Swapping side chains on a minibinder against an ArsR family regulator

The target was an ArsR family transcriptional regulator from Deinococcaceae.

Target sequence: MTDVSALPDLPEAPPADALRALADPTRLRILEFMLESRLRRLRDGNCFGGSISQHLGLSQPTVSHHMKTLVEVGLVRAEKHGTTVFYDLESEGFERVRRYLDTYVLALRVHDPEEQE

Starting binder sequence: MDFEEFLEKVKGMSPEELEEFADELLGGEPGTEEGRQKIAKAFRNDAKNASSEEDKEFVKDFLEFVASADINTPRFLGYKKAAEEVLAEINQ

A model of the two together, with the target as the first chain:
Amino acid sequence: MTDVSALPDLPEAPPADALRALADPTRLRILEFMLESRLRRLRDGNCFGGSISQHLGLSQPTVSHHMKTLVEVGLVRAEKHGTTVFYDLESEGFERVRRYLDTYVLALRVHDPEEQE
Amino acid sequence: MDFEEFLEKVKGMSPEELEEFADELLGGEPGTEEGRQKIAKAFRNDAKNASSEEDKEFVKDFLEFVASADINTPRFLGYKKAAEEVLAEINQ
Repeated sequence: MTDVSALPDLPEAPPADALRALADPTRLRILEFMLESRLRRLRDGNCFGGSISQHLGLSQPTVSHHMKTLVEVGLVRAEKHGTTVFYDLESEGFERVRRYLDTYVLALRVHDPEEQE
Repeated sequence: MDFEEFLEKVKGMSPEELEEFADELLGGEPGTEEGRQKIAKAFRNDAKNASSEEDKEFVKDFLEFVASADINTPRFLGYKKAAEEVLAEINQ
């Protein structure tokens, strides 16, 4: 007997802005580099020394352009310290996307009794 | 950042300040052929990896700004030559 009480609530709105930001290969490479750098710091205690532009082979103005998009959708946070801007990963946008996708995943895990035949 | 934000950031910089800012942003040694080629490679990668029309427009506007800047120091000519080379490739 299917327990319909386990069905997920429908999401209010798809996070189209965050999804569009994630659907860009260059922005994905930026996010993966930042994640790798964060994981290295947590495991090894090492200060991150490389730059996004150097690692990806892009100019800094182009990287800043991408970072604006990532900040706008909550995937990255920017903090000013004097004249320098520091970027860090931010969970807000990732959580919006995860919650939206979980609606589909959870609904698909609740089998329709007619389909189990 | 969009191109208008970029212009506001560089607004009011002297030629020397712009050259130093370019060196910090772009790195390398624009006065050498090897350095200029590395800069041109980064600019080419910017254009190659621009997938949206907004990204493509930013890259083009930025390169046009560099190529047309009224700065004639030897180092900055290296940045201008790199930008001109990539713009020619984009416009083919």

Every structure and every effect on binding described here came from computation rather than experiment.

The first mutant swapped F to N at position 62, in the binder's fourth helix. It was predicted to bind far less avidly than the starting design, and could not be placed reliably on the target. F62 had rested against the target's P61. Proline offers a nonpolar ring that suits an aromatic partner, and a small polar amide was probably a poor substitute.

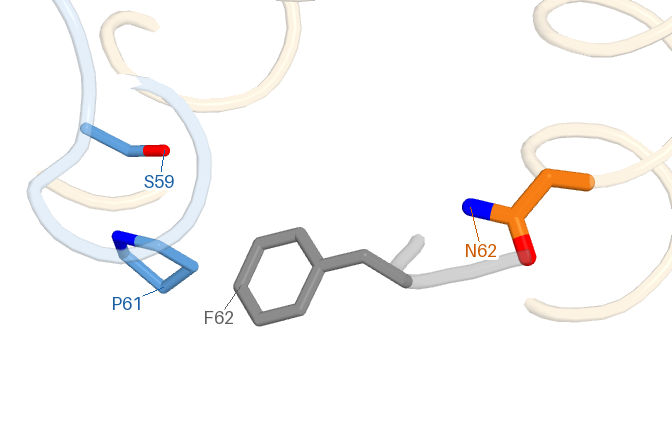
F to N at position 62, overlaid on the earlier pose near target S59 and P61, with the old side chain gray, the new one orange and target residues blue. These views use one predicted model apiece and draw its polar contacts as dashes; some don't hold up in repeat predictions, and the text doesn't count them.

The next mutant combined L to W at position 25, S to Y at position 51 and D to S at position 55. Computed binding was tighter, making this the best design so far. In the second helix, W25 lay against target P61, where leucine had touched both Q60 and P61. Loop residue 51 traded a hydrogen bond to target D24 for packing on target P25. In the fourth helix, S55 kept a hydrogen bond to target H65 and gave up a salt bridge to R27, but no longer held a negative charge beside D24. Binder F58 also gained contact with target T62. Covering prolines and easing repulsion may both have helped, though no swap was tested alone.

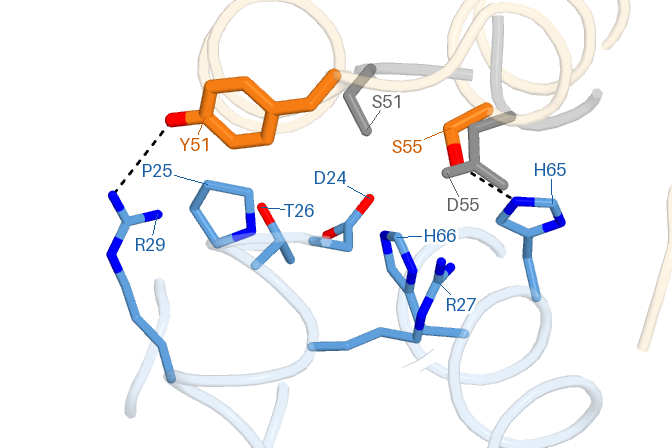
D to S at position 55 and S to Y at position 51, near target D24, P25, R27 and H65.

D to N at position 2 came with two reversions, W to L at position 25 and S to D at position 55. The predicted interaction suffered. Neutral N2, at the binder's N-terminus, lost the salt bridge to target K68. L25 regained contact with target Q60, while D55 recovered its bridge to target R27 along with its uneasy closeness to D24. Restoring old contacts had not made a better design.

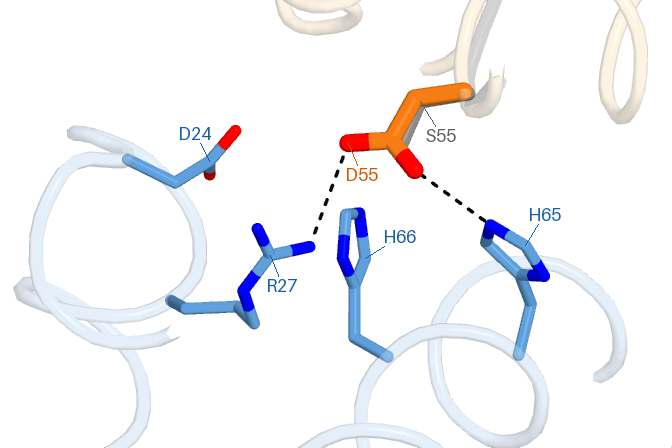
S to D at position 55, near target D24, R27, H65 and H66.

With E to Y at position 24, D to N at position 46 and Y to W at position 51, modelled recognition was far poorer than in the best design so far, and no dependable pose emerged. D46, in the third helix, had hydrogen-bonded to target T62 and to both the side chain and backbone of S59. A carboxylate accepts hydrogen bonds through both oxygens, so an amide might have disrupted this network, though the other swaps could also have been responsible.

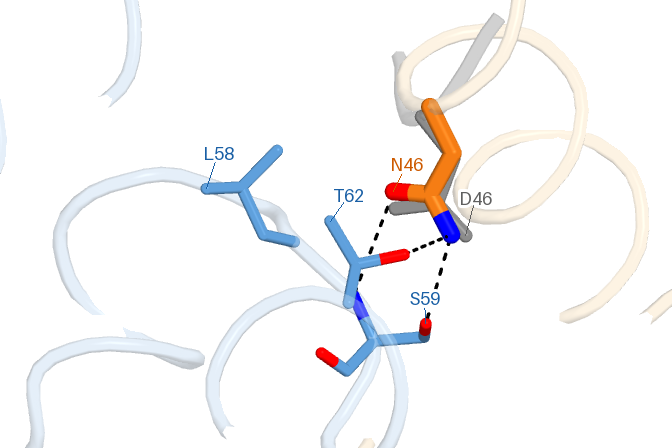
D to N at position 46, near target L58, S59 and T62.

Swapping W to L at position 25, F to L at position 43 and E to K at position 84 seemed to hurt predicted binding. L25 still met target P61, but L43, in the third helix, only grazed the target S59 that phenylalanine had covered. Position 84 had no lasting contact either way. Binder E24 gained a backbone hydrogen bond to target Q60, but the D2 bridge to target K68 and the F58 contact with target T62 disappeared. The smaller side chains may have loosened the fit.

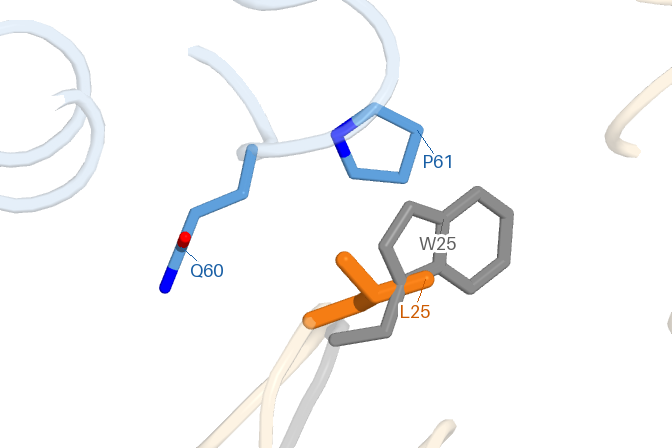
W to L at position 25, near target Q60 and P61.

The mutant with D to E at position 2, D to P at position 46 and F to H at position 62 was expected to bind far less avidly, and its placement was uncertain. E2 preserved the charge that had paired with target K68. Proline, however, could not reproduce the hydrogen bonds of D46 and tends to distort helices, while histidine offered target P61 a more polar ring. Either was a plausible cause.

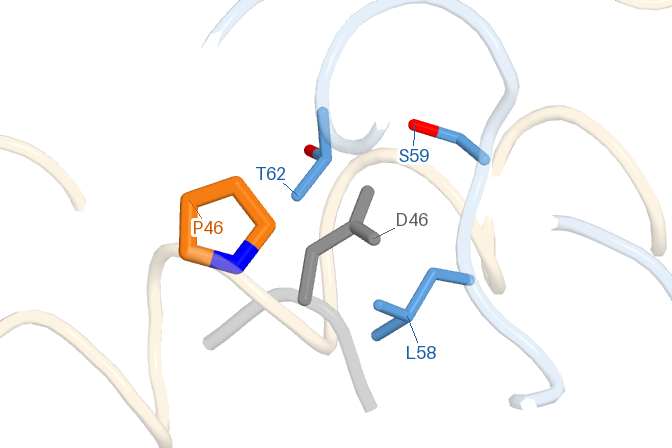
D to P at position 46, overlaid on the earlier pose near target L58, S59 and T62.

For E to I at position 5, Y to F at position 51 and S to L at position 52, the computation gave weaker binding. Position 5 made no steady contact before or after, F51 still lay on target P25, and binder E54 gained a salt bridge to target R27. L52 now pressed on target D24, which serine had only brushed. Putting a nonpolar group against a charge may have been costly, but the contacts did not settle the cause.

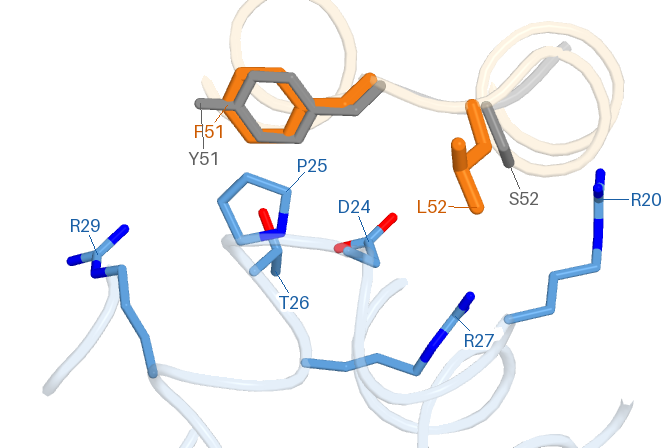
Y to F at position 51 and S to L at position 52, near target D24, P25 and R27.

A to S at position 42 came alone. The predicted interaction benefited, and this mutant became the best design so far. In the third helix, alanine had only skimmed the target loop of G57, L58 and S59, whereas serine settled against L58. The slightly larger side chain apparently fitted more snugly, with no new hydrogen bond to explain the gain.

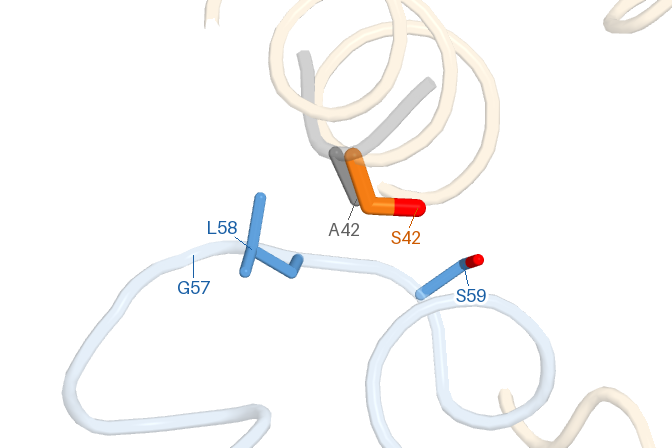
A to S at position 42, near target G57, L58 and S59.

After W to T at position 25, S to Q at position 42 and S to E at position 55, predicted recognition was poorer. T25 hardly reached target P61, while Q42 kept the contact with L58. E55 bridged to target R27, touched H66 and hydrogen-bonded to H65, a bond that binder E54 lost. Binder N49 also gained a hydrogen bond to target R29. These additions may have been outweighed by leaving P61 less covered and returning an acid to the neighborhood of target D24.

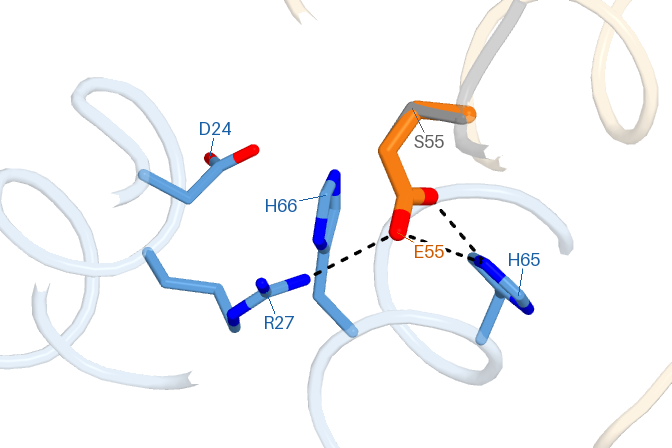
S to E at position 55, near target D24, R27, H65 and H66.

L to K at position 77 seemed to do nothing to predicted binding and was not kept. Neither side chain at this fifth-helix position made lasting contact with the target, which probably explains why the new charge mattered so little.

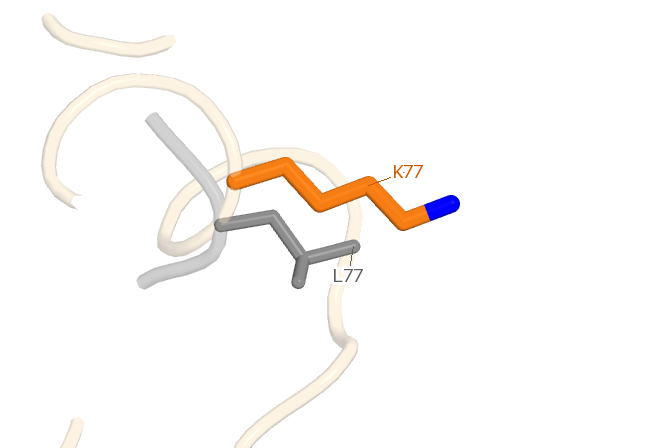
L to K at position 77, with no target residue close enough to draw.

The mutant carrying E to F at position 54, F to M at position 58 and F to Y at position 62 was predicted to bind far less avidly, with no trustworthy pose. All lay in the fourth helix. Phenylalanine could not supply the hydrogen bond from E54 to target H65, methionine lacked the flat ring that had covered P61, T62 and H65, and tyrosine added a hydroxyl to the ring that had faced P61. Their separate costs were unknown.

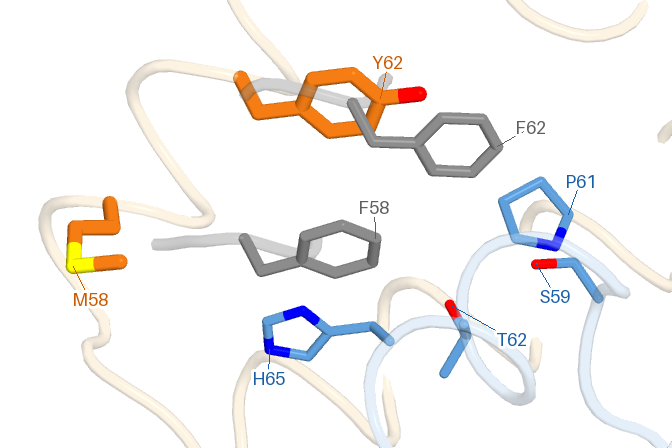
F to Y at position 62 and F to M at position 58, overlaid on the earlier pose near target S59, P61, T62 and H65.

D to N at position 46, Y to R at position 51 and V to P at position 59 gave far weaker computed binding and no reliable complex. The swaps altered the hydrogen-bonding partner of target S59 and T62 and removed the ring from target P25. V59 had scarcely touched the target, but a proline there could have bent the fourth helix.

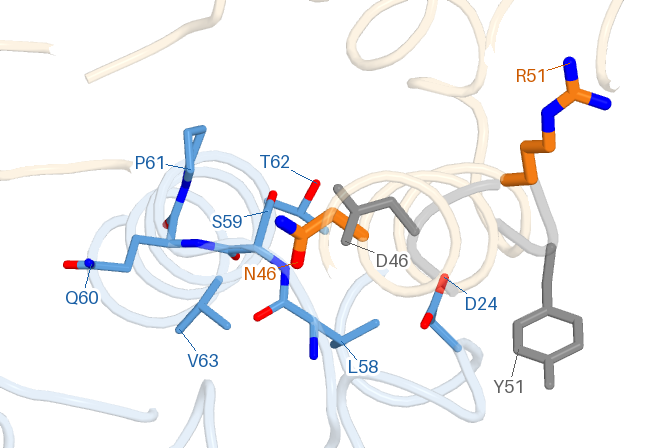
D to N at position 46 and Y to R at position 51, overlaid on the earlier pose near target D24, S59 and T62.

With E to D at position 24, the modelled interaction was essentially unaffected, and the swap was set aside. The shorter acid, in the second helix, made a backbone hydrogen bond with target Q60, which glutamate had only grazed. Binder D2 meanwhile stopped packing against target K68, so small changes may have cancelled out.

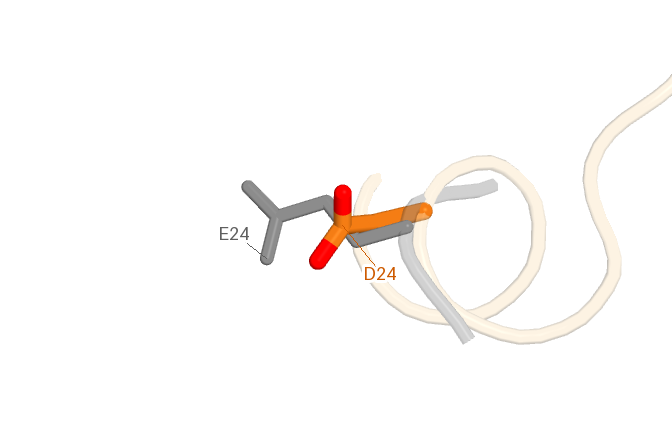
E to D at position 24, with no target residue close enough to draw.

In the mutant with W to L at position 25, D to Y at position 46 and E to T at position 54, predicted recognition was far poorer and the pose was unresolved. A bulky tyrosine probably could not fit where D46 had nestled against target S59 and T62. The other swaps shortened the side chains facing target P61 and H65, and may have contributed.

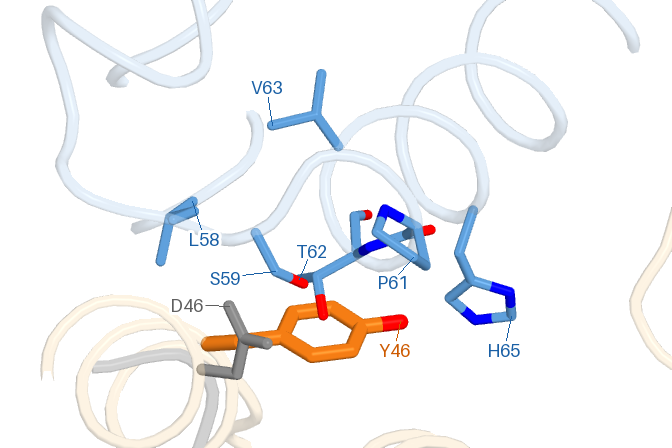
D to Y at position 46, overlaid on the earlier pose near target S59, P61 and T62.

The lone swap of F to H at position 43 seemed to hurt predicted binding greatly. Phenylalanine had packed against target S59, but histidine held no steady contact. Like the earlier leucine result, this suggested a need for a large nonpolar ring, even opposite a polar residue.

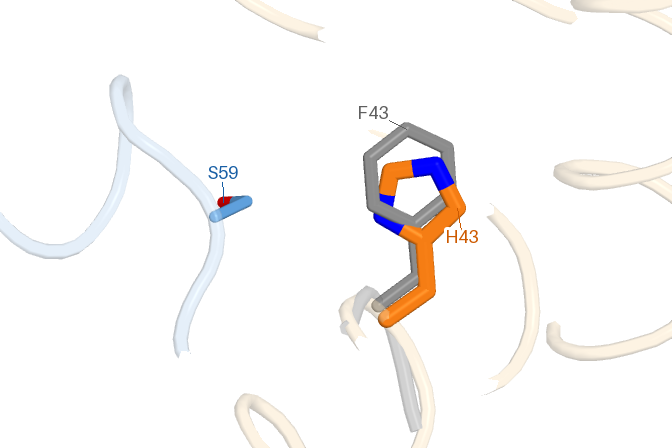
F to H at position 43, near target S59.

Combining K to N at position 41, Y to L at position 51 and S to N at position 55 gave a mutant expected to bind far less avidly, with no settled pose. K41 had made no steady target contact. Leucine removed the aromatic ring from target P25, and asparagine added bulk near target D24, R27 and H66. Either might have disturbed the fit.

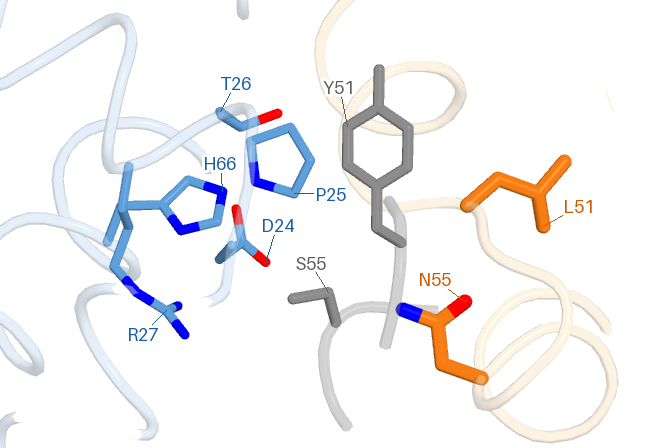
S to N at position 55 and Y to L at position 51, overlaid on the earlier pose near target D24, P25, R27 and H66.

For E to N at position 24, N to Q at position 45 and F to M at position 58, computed binding was far weaker. Position 24 still only brushed target Q60. The longer Q45, in the third helix, lost the hydrogen bond to the backbone of target G57, and M58 kept target T62 and H65 but let go of P61. These losses apparently outweighed a new hydrogen bond from binder S42 to the target S59 backbone and packing of binder N49 on target L58.

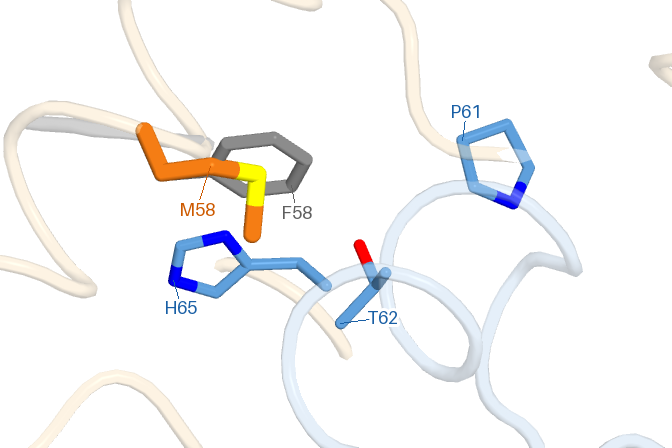
F to M at position 58, near target P61, T62 and H65.

N to Y at position 49 left the predicted interaction about the same and was not carried forward. This third-helix residue hydrogen-bonded to target T26 through its backbone, which probably explains why the side chain could change. An added contact between binder Y51 and target T26 brought no clear benefit.

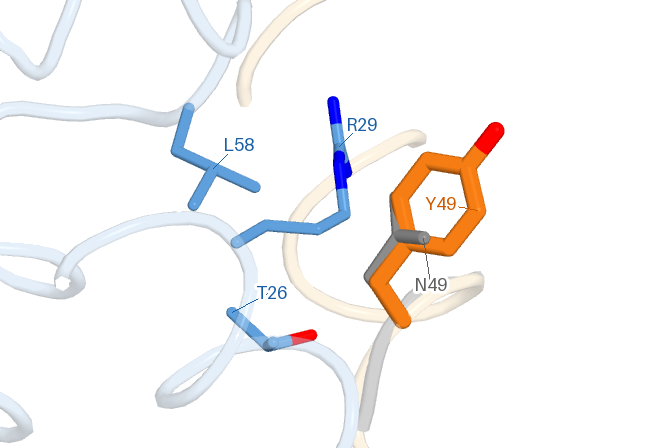
N to Y at position 49, near target T26, R29 and L58.

With S to R at position 52, modelled recognition was far poorer than in the best design so far, and the binder could not be positioned with confidence. This loop serine had lightly touched target D24. Arginine might have paired with that acid, but its bulk, or repulsion from target R27, may have prevailed. Leucine here had also belonged to a weaker predicted binder, hinting at limited room.

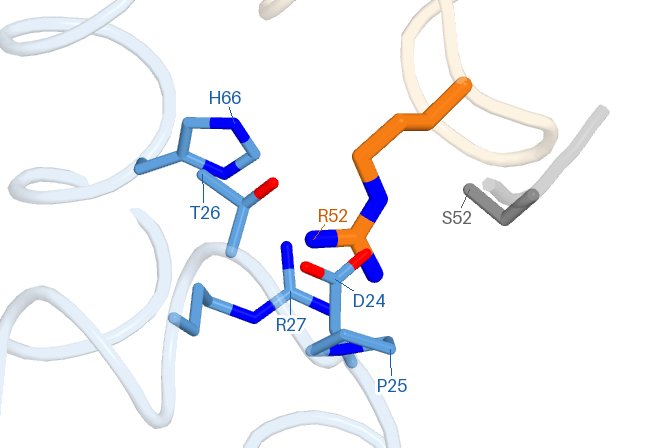
S to R at position 52, overlaid on the earlier pose near target D24, P25, T26, R27 and H66.

The best design overall carried L to W at position 25, A to S at position 42, S to Y at position 51 and D to S at position 55. It was predicted to bind far better than the starting design, with a confidently modelled interface.

Final binder sequence: MDFEEFLEKVKGMSPEELEEFADEWLGGEPGTEEGRQKIAKSFRNDAKNAYSEESKEFVKDFLEFVASADINTPRFLGYKKAAEEVLAEINQ

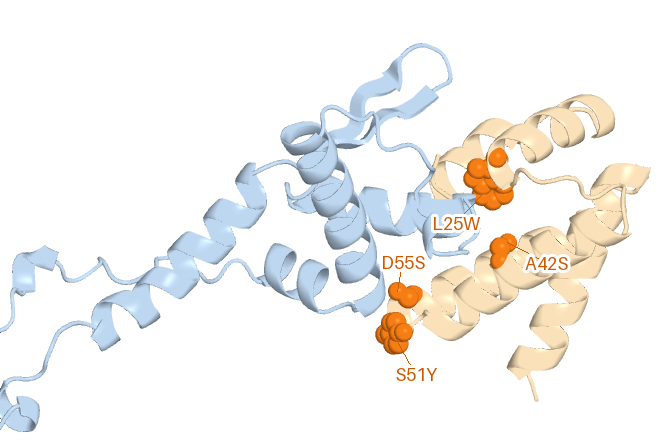
The whole final complex, with the target pale blue, the binder pale orange and side chains that differ from the start as orange spheres.

The predictions favored large nonpolar side chains around target P61, supplied by binder W25, L26, F58 and F62, along with F43 against target S59 and Y51 against target P25. They favored short polar residues along the target's G57 to T62 stretch: S42 against L58, N45 bonding to the G57 backbone, and D46 bonding to S59 and T62. Acids suited binder position 2, opposite target K68, and position 54, opposite H65, while serine suited positions 52 and 55 near target D24. The clearest changes to avoid, each tested alone, were N at position 62, H at position 43 and R at position 52. Combined swaps also argued, less directly, against replacing D46, shrinking W25 or F58, or placing an acid at position 55.